# Side-chain chemistry at the interface of a minibinder and an archaeal protein

A protein surface that mixes hydrophobic, polar and charged groups poses a problem of placement: a binder must cover the greasy parts without stranding the others away from water. The site studied here, on a dinitrogenase iron-molybdenum cofactor biosynthesis domain-containing protein from Thermoplasmata, was such a surface. All structures and binding effects below were model predictions, and experiments might show otherwise.

Target sequence: MKVCIPCESPGGPDAAIATPFEETGVLDYYDVHPDGMFEHTSQMRNCGEATCSDPVDAIVGRKVEVVIVTSLSPSSLMRFHNEGVKVLVTDNPSVRATLDLLASGKLQELTMDRFAELGNNKR

Starting sequence of the 85-residue binder: NFSEYMPTKIEPDENGRIRLRYTEKGLRLFAKVLALYKQKNPKEFEKDMEKYREYLKRKGVLEEDIEEYFRVLEKWIEEEEKKLQ

Predicted structure:
């Protein structure tokens, strides 16, 4: 499974996931296997600057299956939908822990309808 | 081809022009989500809307579709905001 995890500098499995997604400075790319093994395949740095002005465009250009976020804007979600990238949500800020959750099938897809339900509900 | 979970899509018409398709139900869902987002993130909302408009332009969507879409969307966001007050 080809995955992007937007994260805090310097990235890698010991980093925290970016919050919010739109302010990410690092895009990490992984190959994640069903047995829980993962490989850090590449990295893009300096997102939000002239060389990487839009993280959605960068991620779409890498043709990943999945992007994993803690949160993102409604327009970013719509853009990923339009481009065929699945968005998964984690409540764990650790990249390593999130990769383990992904491999065990414990992350849920964020849809626009689910986004609306979460925004309405108080807990 | 519209998902109740993803309320819009971008596709070519029979002449190859890039169109922005939506249903009333779908666009009202997006407006509700955007109103909730704006309530908590008013500055980020303005940037988000600008980025989405620029994205649609980069995809080659017809300008008249973009303008109509945002006119309707902004009206429905305001309606949803009144419900939150």
């Amino acid at each position: 499974m080809k995955v992007c995890i937007p994260c805090e500098s310097p990235g890698g499995p010991d980093a925290a996931i970016a919050t919010p997604f739109e302010e990410t400075g690092v895009l990490d790319y992984y190959d994640v296997h069903p047995d829980g093994m993962f490989e850090h395949t590449s990295q893009m740095r300096n997102c939000g600057e002239a060389t990487c002005s839009d993280p959605v465009d960068a991620i779409v250009g890498r043709k990943v299956e999945v992007v994993i976020v803690t949160s993102l804007s409604p327009s970013s979600l719509m853009r990923f939908h339009n481009e065929g990238v699945k968005v998964l949500v984690t409540d764990n800020p650790s990249v390593r822990a999130t990769l383990d959750l992904l491999a065990s099938g414990k992350l849920q897809e964020l849809t626009m309808d689910r986004f609306a339900e979460l925004g309405n509900n108080k807990r | 081809n519209f998902s109740e979970y993803m309320p819009t899509k971008i596709e070519p018409d029979e002449n190859g022009r890039i169109r922005l398709r939506y249903t009333e139900k779908g666009l009202r869902l997006f407006a509700k989500v955007l109103a909730l987002y704006k309530q908590k993130n008013p500055k980020e909302f303005e940037k988000d809307m600008e980025k989405y408009r620029e994205y649609l332009k980069r995809k080659g969507v017809l300008e008249e579709d973009i303008e109509e879409y945002f006119r309707v969307l902004e009206k429905w966001i305001e309606e949803e905001e009144k419900k939150l007050q």

Each candidate carried swaps in the binder and was compared with the parent sequence, the best design up to that point.

## The two helices around target P74

The first candidate was T23→S + Y37→F. Binder T23 had no stable contact, while Y37, in helix 1, lay against target S73 and P74. The computed result was essentially unaltered binding. F37 kept the same partners, suggesting that the hydroxyl was dispensable.

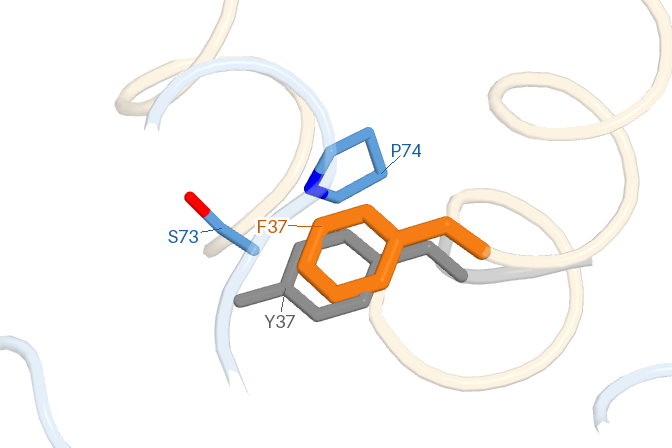
Y37→F beside target S73 and P74, with the old side chain gray, the new one orange and target residues blue. Throughout, dashed lines are the polar contacts of just the one model drawn; the discussion ignores those that don't recur across predictions.

V33→K + L36→D + D48→L changed both helices. V33 had touched target P74, M112, F115 and A116, L36 had covered G119, and D48 had hydrogen-bonded to S73 and S75. Predicted affinity fell steeply. No reliable binding arrangement emerged; adding charges to a hydrophobic face and removing a hydrogen-bond acceptor could both have contributed.

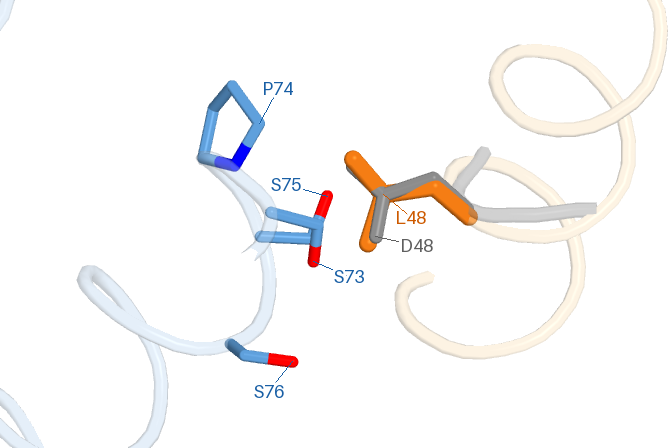
D48→L, overlaid on the parent's pose, with target S73, P74, S75 and S76.

V33→A + R58→K altered the same valine and an arginine that formed salt bridges with target D54 and D57 but lay near R79. Modelled binding seemed stronger than the parent's, and this became the parent sequence. A33 touched only target F115 and A116, K58 had no lasting partner, and binder I10 and D48 gained contact with target N82 and P74, respectively. The smaller alanine may have let the helix settle better, although neither swap was tested alone here.

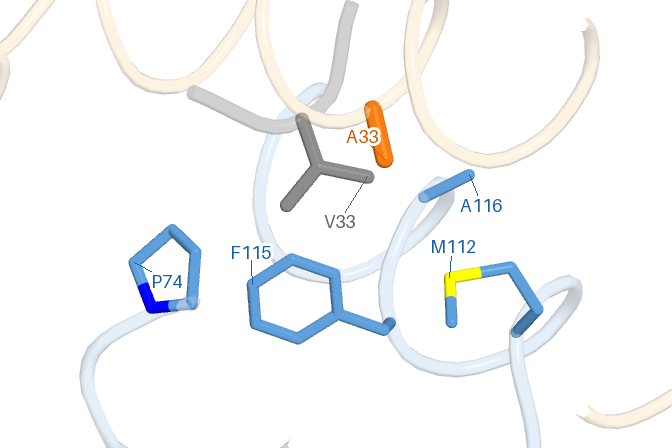
V33→A with target P74, M112, F115 and A116.

In A33→H + K51→M + Y52→Q, the alanine had faced target F115 and A116, K51 had adjoined R79, and Y52 had spanned S75, M78 and R79 while hydrogen-bonding to N82. Together the swaps reduced predicted binding. H33 added a hydrogen bond to the target M112 backbone, but M51 made only glancing contact and Q52 lost R79 and N82. Crowding at 33 or a more polar cover over target M78 may have been responsible.

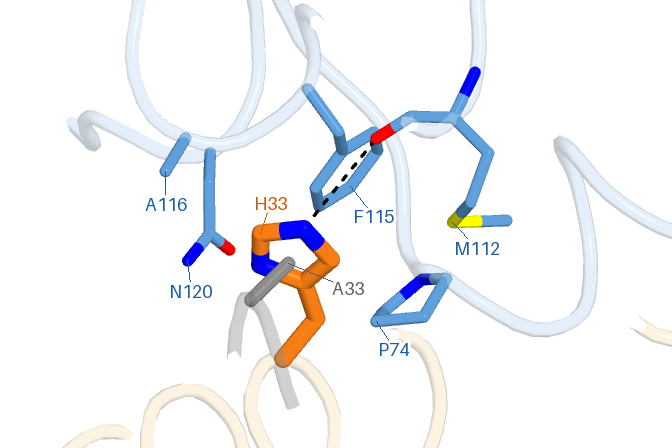
A33→H with target P74, M112, F115, A116 and N120.

L36→F + Y37→R + Y52→R replaced residues resting on target N120, P74 and the M78 region, respectively. The calculation gave much weaker binding. The binder shifted, R52 kept only target M78 and N82, and D48 lost its bond to the S75 backbone. Arginines probably suited this partly hydrophobic ground poorly, especially near positively charged target R79.

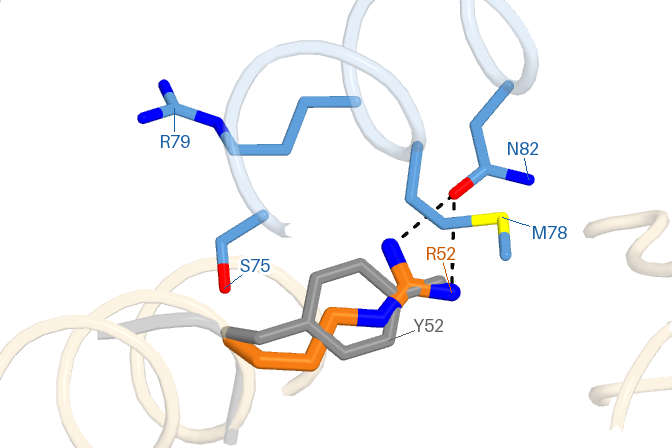
Y52→R with target S75, M78, R79 and N82.

I10→T + L36→S + D48→H involved the residues touching target N82, N120 and the S73–S75 stretch. Modelled affinity dropped sharply. T10 retained its partner and S36 hardly reached its own, while H48 bonded to target S75 but no longer to S73 or the S75 backbone. A compact carboxylate plausibly fitted these hydrogen-bond donors better than histidine or the earlier leucine.

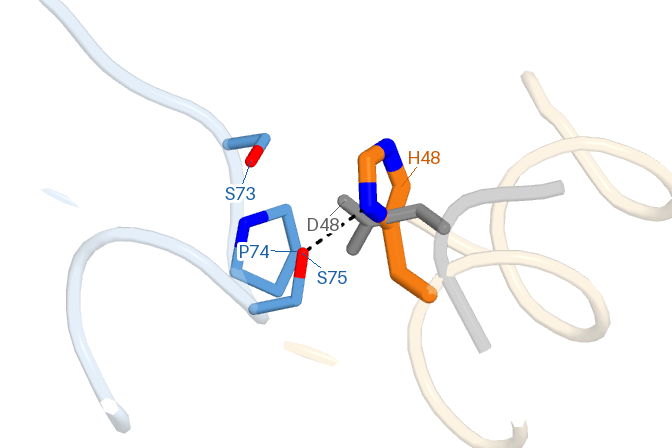
D48→H with target S73, P74 and S75.

A33→E + K40→E + Y52→R revisited the residues over target F115 and M78, along with a lysine that grazed G119, N120 and K122. Predicted binding appeared far weaker than the parent's. The binder moved, its P7 and F30 left target M78, and E40 found no partner. E33 still faced target F115 and A116, where its charge was probably costly to bury, and R52 lacked the bond to N82.

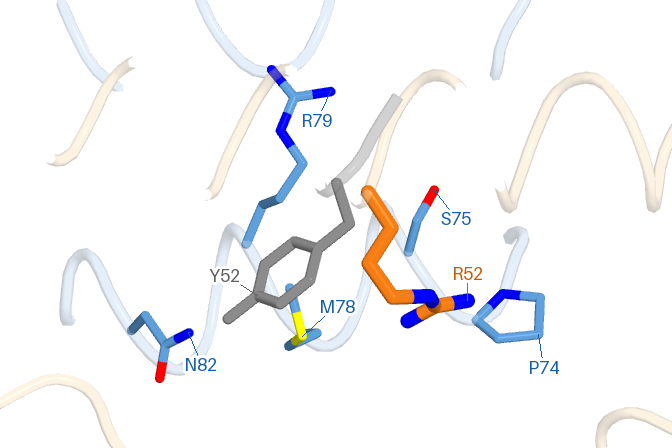
Y52→R with target P74, S75, M78, R79 and N82.

## The N-terminal loop and the surroundings of target M78

In T8→M + Y37→F + K40→A, loop residue T8 had touched target M78 and bonded through its backbone to H81; Y37 had met P74, and K40 had been peripheral. The swaps left predicted binding about as it was. M8 reached target M78 and N82, and F37 added S73, N120 and R123, but binder M6 and I10 lost contact, perhaps cancelling any gain.

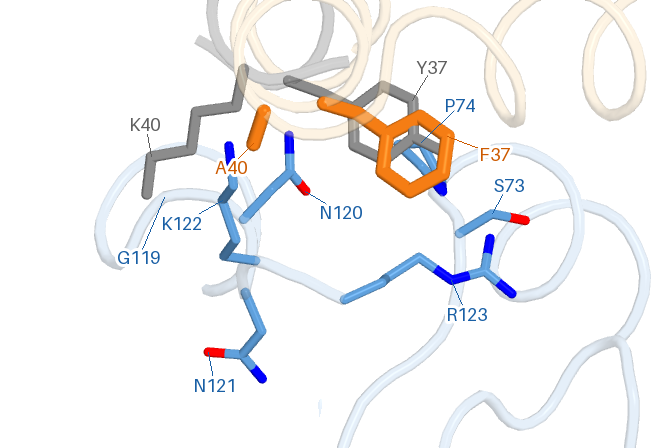
Y37→F and K40→A with target S73, P74 and G119 through R123.

E4→D + M6→Y + I10→L changed one residue with no regular partner and others touching target H81 and N82. Computed binding was practically unchanged. Y6 extended to target L77 and M78 while binder T8 left M78, so the loop seemingly traded one contact for another.

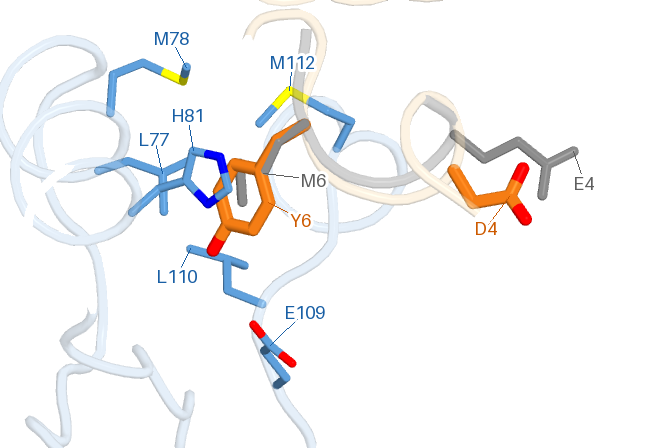
M6→Y and E4→D with target L77, M78, H81, E109, L110 and M112.

A33→K + L36→F + Y52→F replaced the residues against target F115, N120 and M78. Predicted affinity moved downward. K33 stayed against target F115 and A116, F36 lost contact, and F52 kept its packing but could not bond to N82. A long, charged side chain on a nonpolar patch was a plausible cause, though not an isolated one.

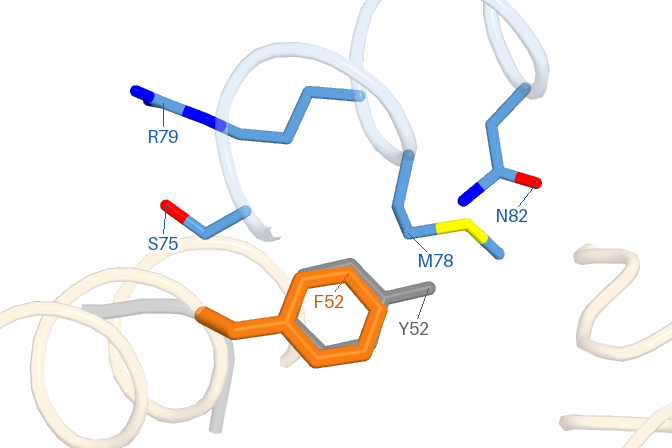
Y52→F with target S75, M78, R79 and N82.

T8→M + F30→L + L34→F paired the earlier loop swap with changes to F30, which had touched target M78 and M112, and L34, which had touched P74. Modelled binding came out above the parent's, and all three swaps were carried forward. The binder repositioned, with M8 on target M78 and N82, L30 on M78 and F34 on P74. Binder K32 gained target A116, and Y55 bonded to N82. Redistributing hydrophobic bulk may have improved the fit, since T8→M had brought no gain in its earlier combination.

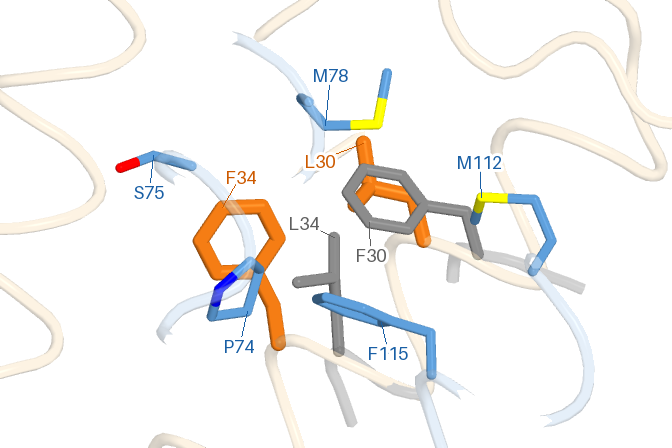
F30→L and L34→F with target P74, S75, M78, M112 and F115.

## The polar rim and its neighbors

L36→M + K58→R changed a leucine now on target A116 and a lysine that only brushed D57. Predicted binding stayed roughly level. M36 met target G119, and R58 regained a salt bridge to D57, possibly offset by repulsion from R79. This near tie hinted that V33→A had mattered more than R58→K.

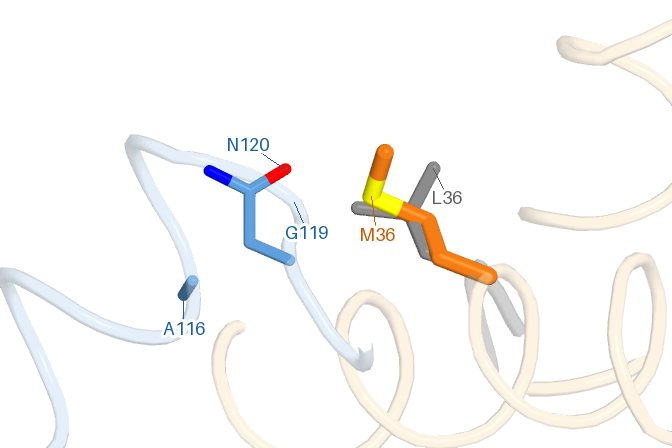
L36→M with target A116, G119 and N120.

K40→A + Y52→L replaced a lysine skimming target R123 and the tyrosine over S75 and M78. Computed affinity hardly moved. A40 remained marginal and L52 touched the tyrosine's partners only lightly, so in this parent an aromatic ring at 52 appeared unnecessary.

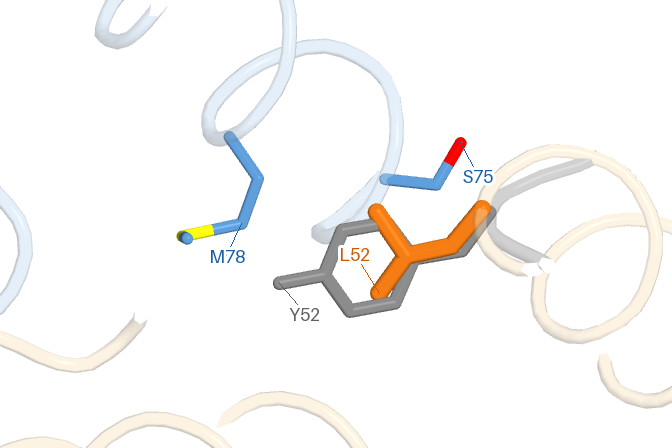
Y52→L with target S75 and M78.

In Y37→T + E44→Q, the tyrosine had covered target S73 and P74, and the glutamate had lain near like-charged target E23. The variant's predicted binding was lower than the parent's. Q44 had no consistent contact, and T37 scarcely reached target P74. Losing the ring's coverage probably outweighed any relief of repulsion.

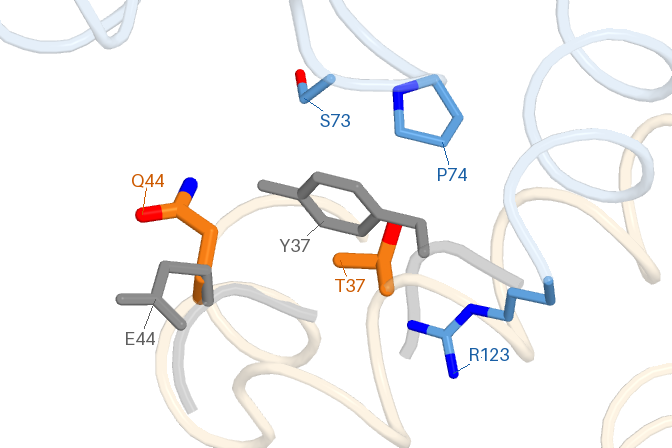
Y37→T and E44→Q with target S73, P74 and R123.

L29→A + K32→R + Y55→N replaced a leucine on target M112 and D113, a lysine on A116, and a tyrosine that lay along R79 and hydrogen-bonded to N82 and E83. The swaps greatly reduced modelled binding. A29 kept only target M112, R32 lost contact, and N55 retained only R79. Asparagine was probably too short to replace the tyrosine's bonds, though all three losses may have counted.

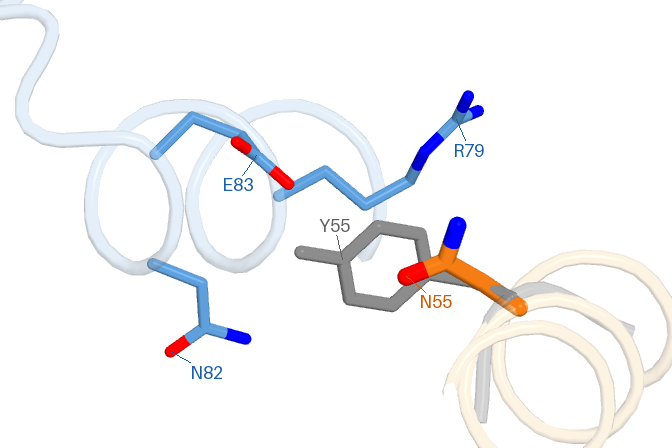
Y55→N with target R79, N82 and E83.

K40→L + K51→L + K59→M removed the marginal K40 and lysines that formed salt bridges with target D54 and E83, respectively; K51 had also been near R79. The computation returned much the same binding. All the replacements made only faint contact, suggesting that these salt bridges added little, perhaps because water competed for the charges.

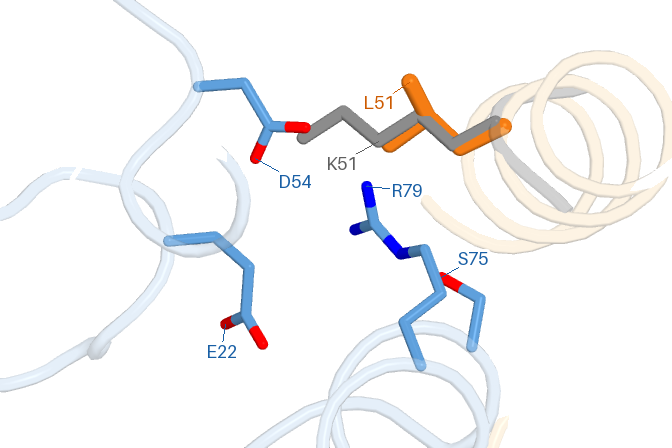
K51→L with target E22, D54, S75 and R79.

## The residues over target M78 and P74

M8→E + L30→R put charges in place of residues touching target M78, with M8 also on N82. Predicted affinity remained about the same. E8 made a backbone hydrogen bond to target N82, R30 met M78 and M112, and binder F34 extended to M78. Arginine's aliphatic stem may have stood in for leucine, but the contacts did not fully explain this tolerance.

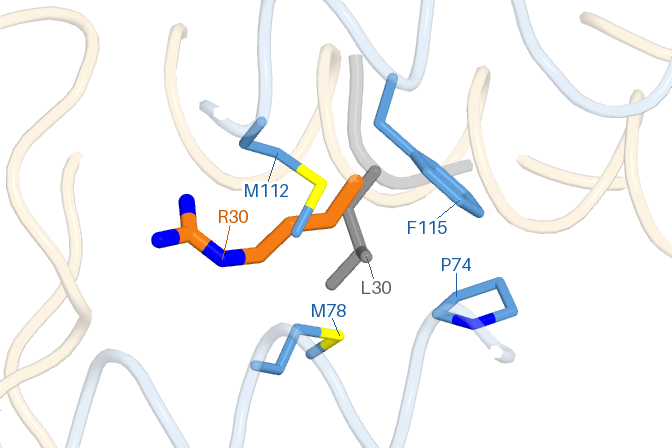
L30→R with target P74, M78, M112 and F115.

M8→T + F34→M changed the methionine on target M78 and N82 and the phenylalanine on P74. Modelled binding appeared weaker than the parent's. T8 kept only target M78 and M34 stayed on P74, while binder D48 and Y55 lost hydrogen bonds to target S75 and N82, respectively. Since glutamate had been tolerated at 8, the missing ring at 34 was a reasonable, if unproven, explanation.

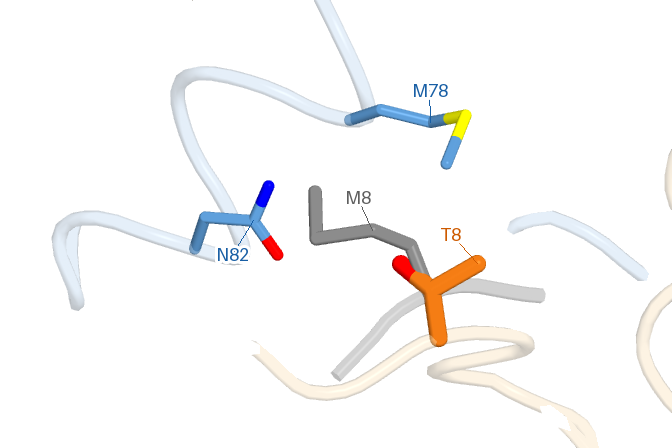
M8→T with target M78 and N82.

## What the target asked of a binder

The best design combined T8→M + F30→L + V33→A + L34→F + R58→K. It had a confidently modelled interface and was predicted to bind far better than the start.

Final sequence: NFSEYMPMKIEPDENGRIRLRYTEKGLRLLAKAFALYKQKNPKEFEKDMEKYREYLKKKGVLEEDIEEYFRVLEKWIEEEEKKLQ

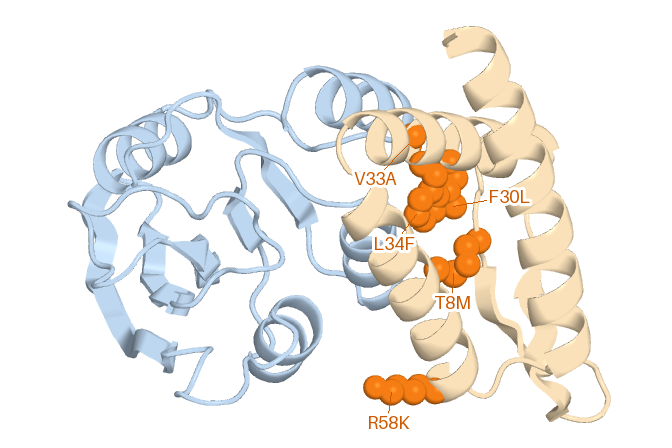
The final complex, with the target pale blue, the binder pale orange and side chains that differ from the start as orange spheres.

The predictions favored a small, nonpolar binder residue at 33 against target F115, and aromatic rings at 34 and 37 around target P74. On helix 2, they favored D48 bonding to target S73 and S75, and Y55 reaching target N82 and E83. Leucine at 29, and leucine or methionine at 36, suited the target helix carrying M112 and A116. Binder M8 and L30 covered target M78, although both tolerated a paired change to charged residues, and position 52 accepted tyrosine or leucine.

The lysines at binder positions 40, 51, 58 and 59 appeared replaceable. The predictions argued against large or charged residues at 33, arginine at 52, replacing D48, and shortening Y37 or Y55. Because the swaps always came in groups, each of these preferences remained an inference.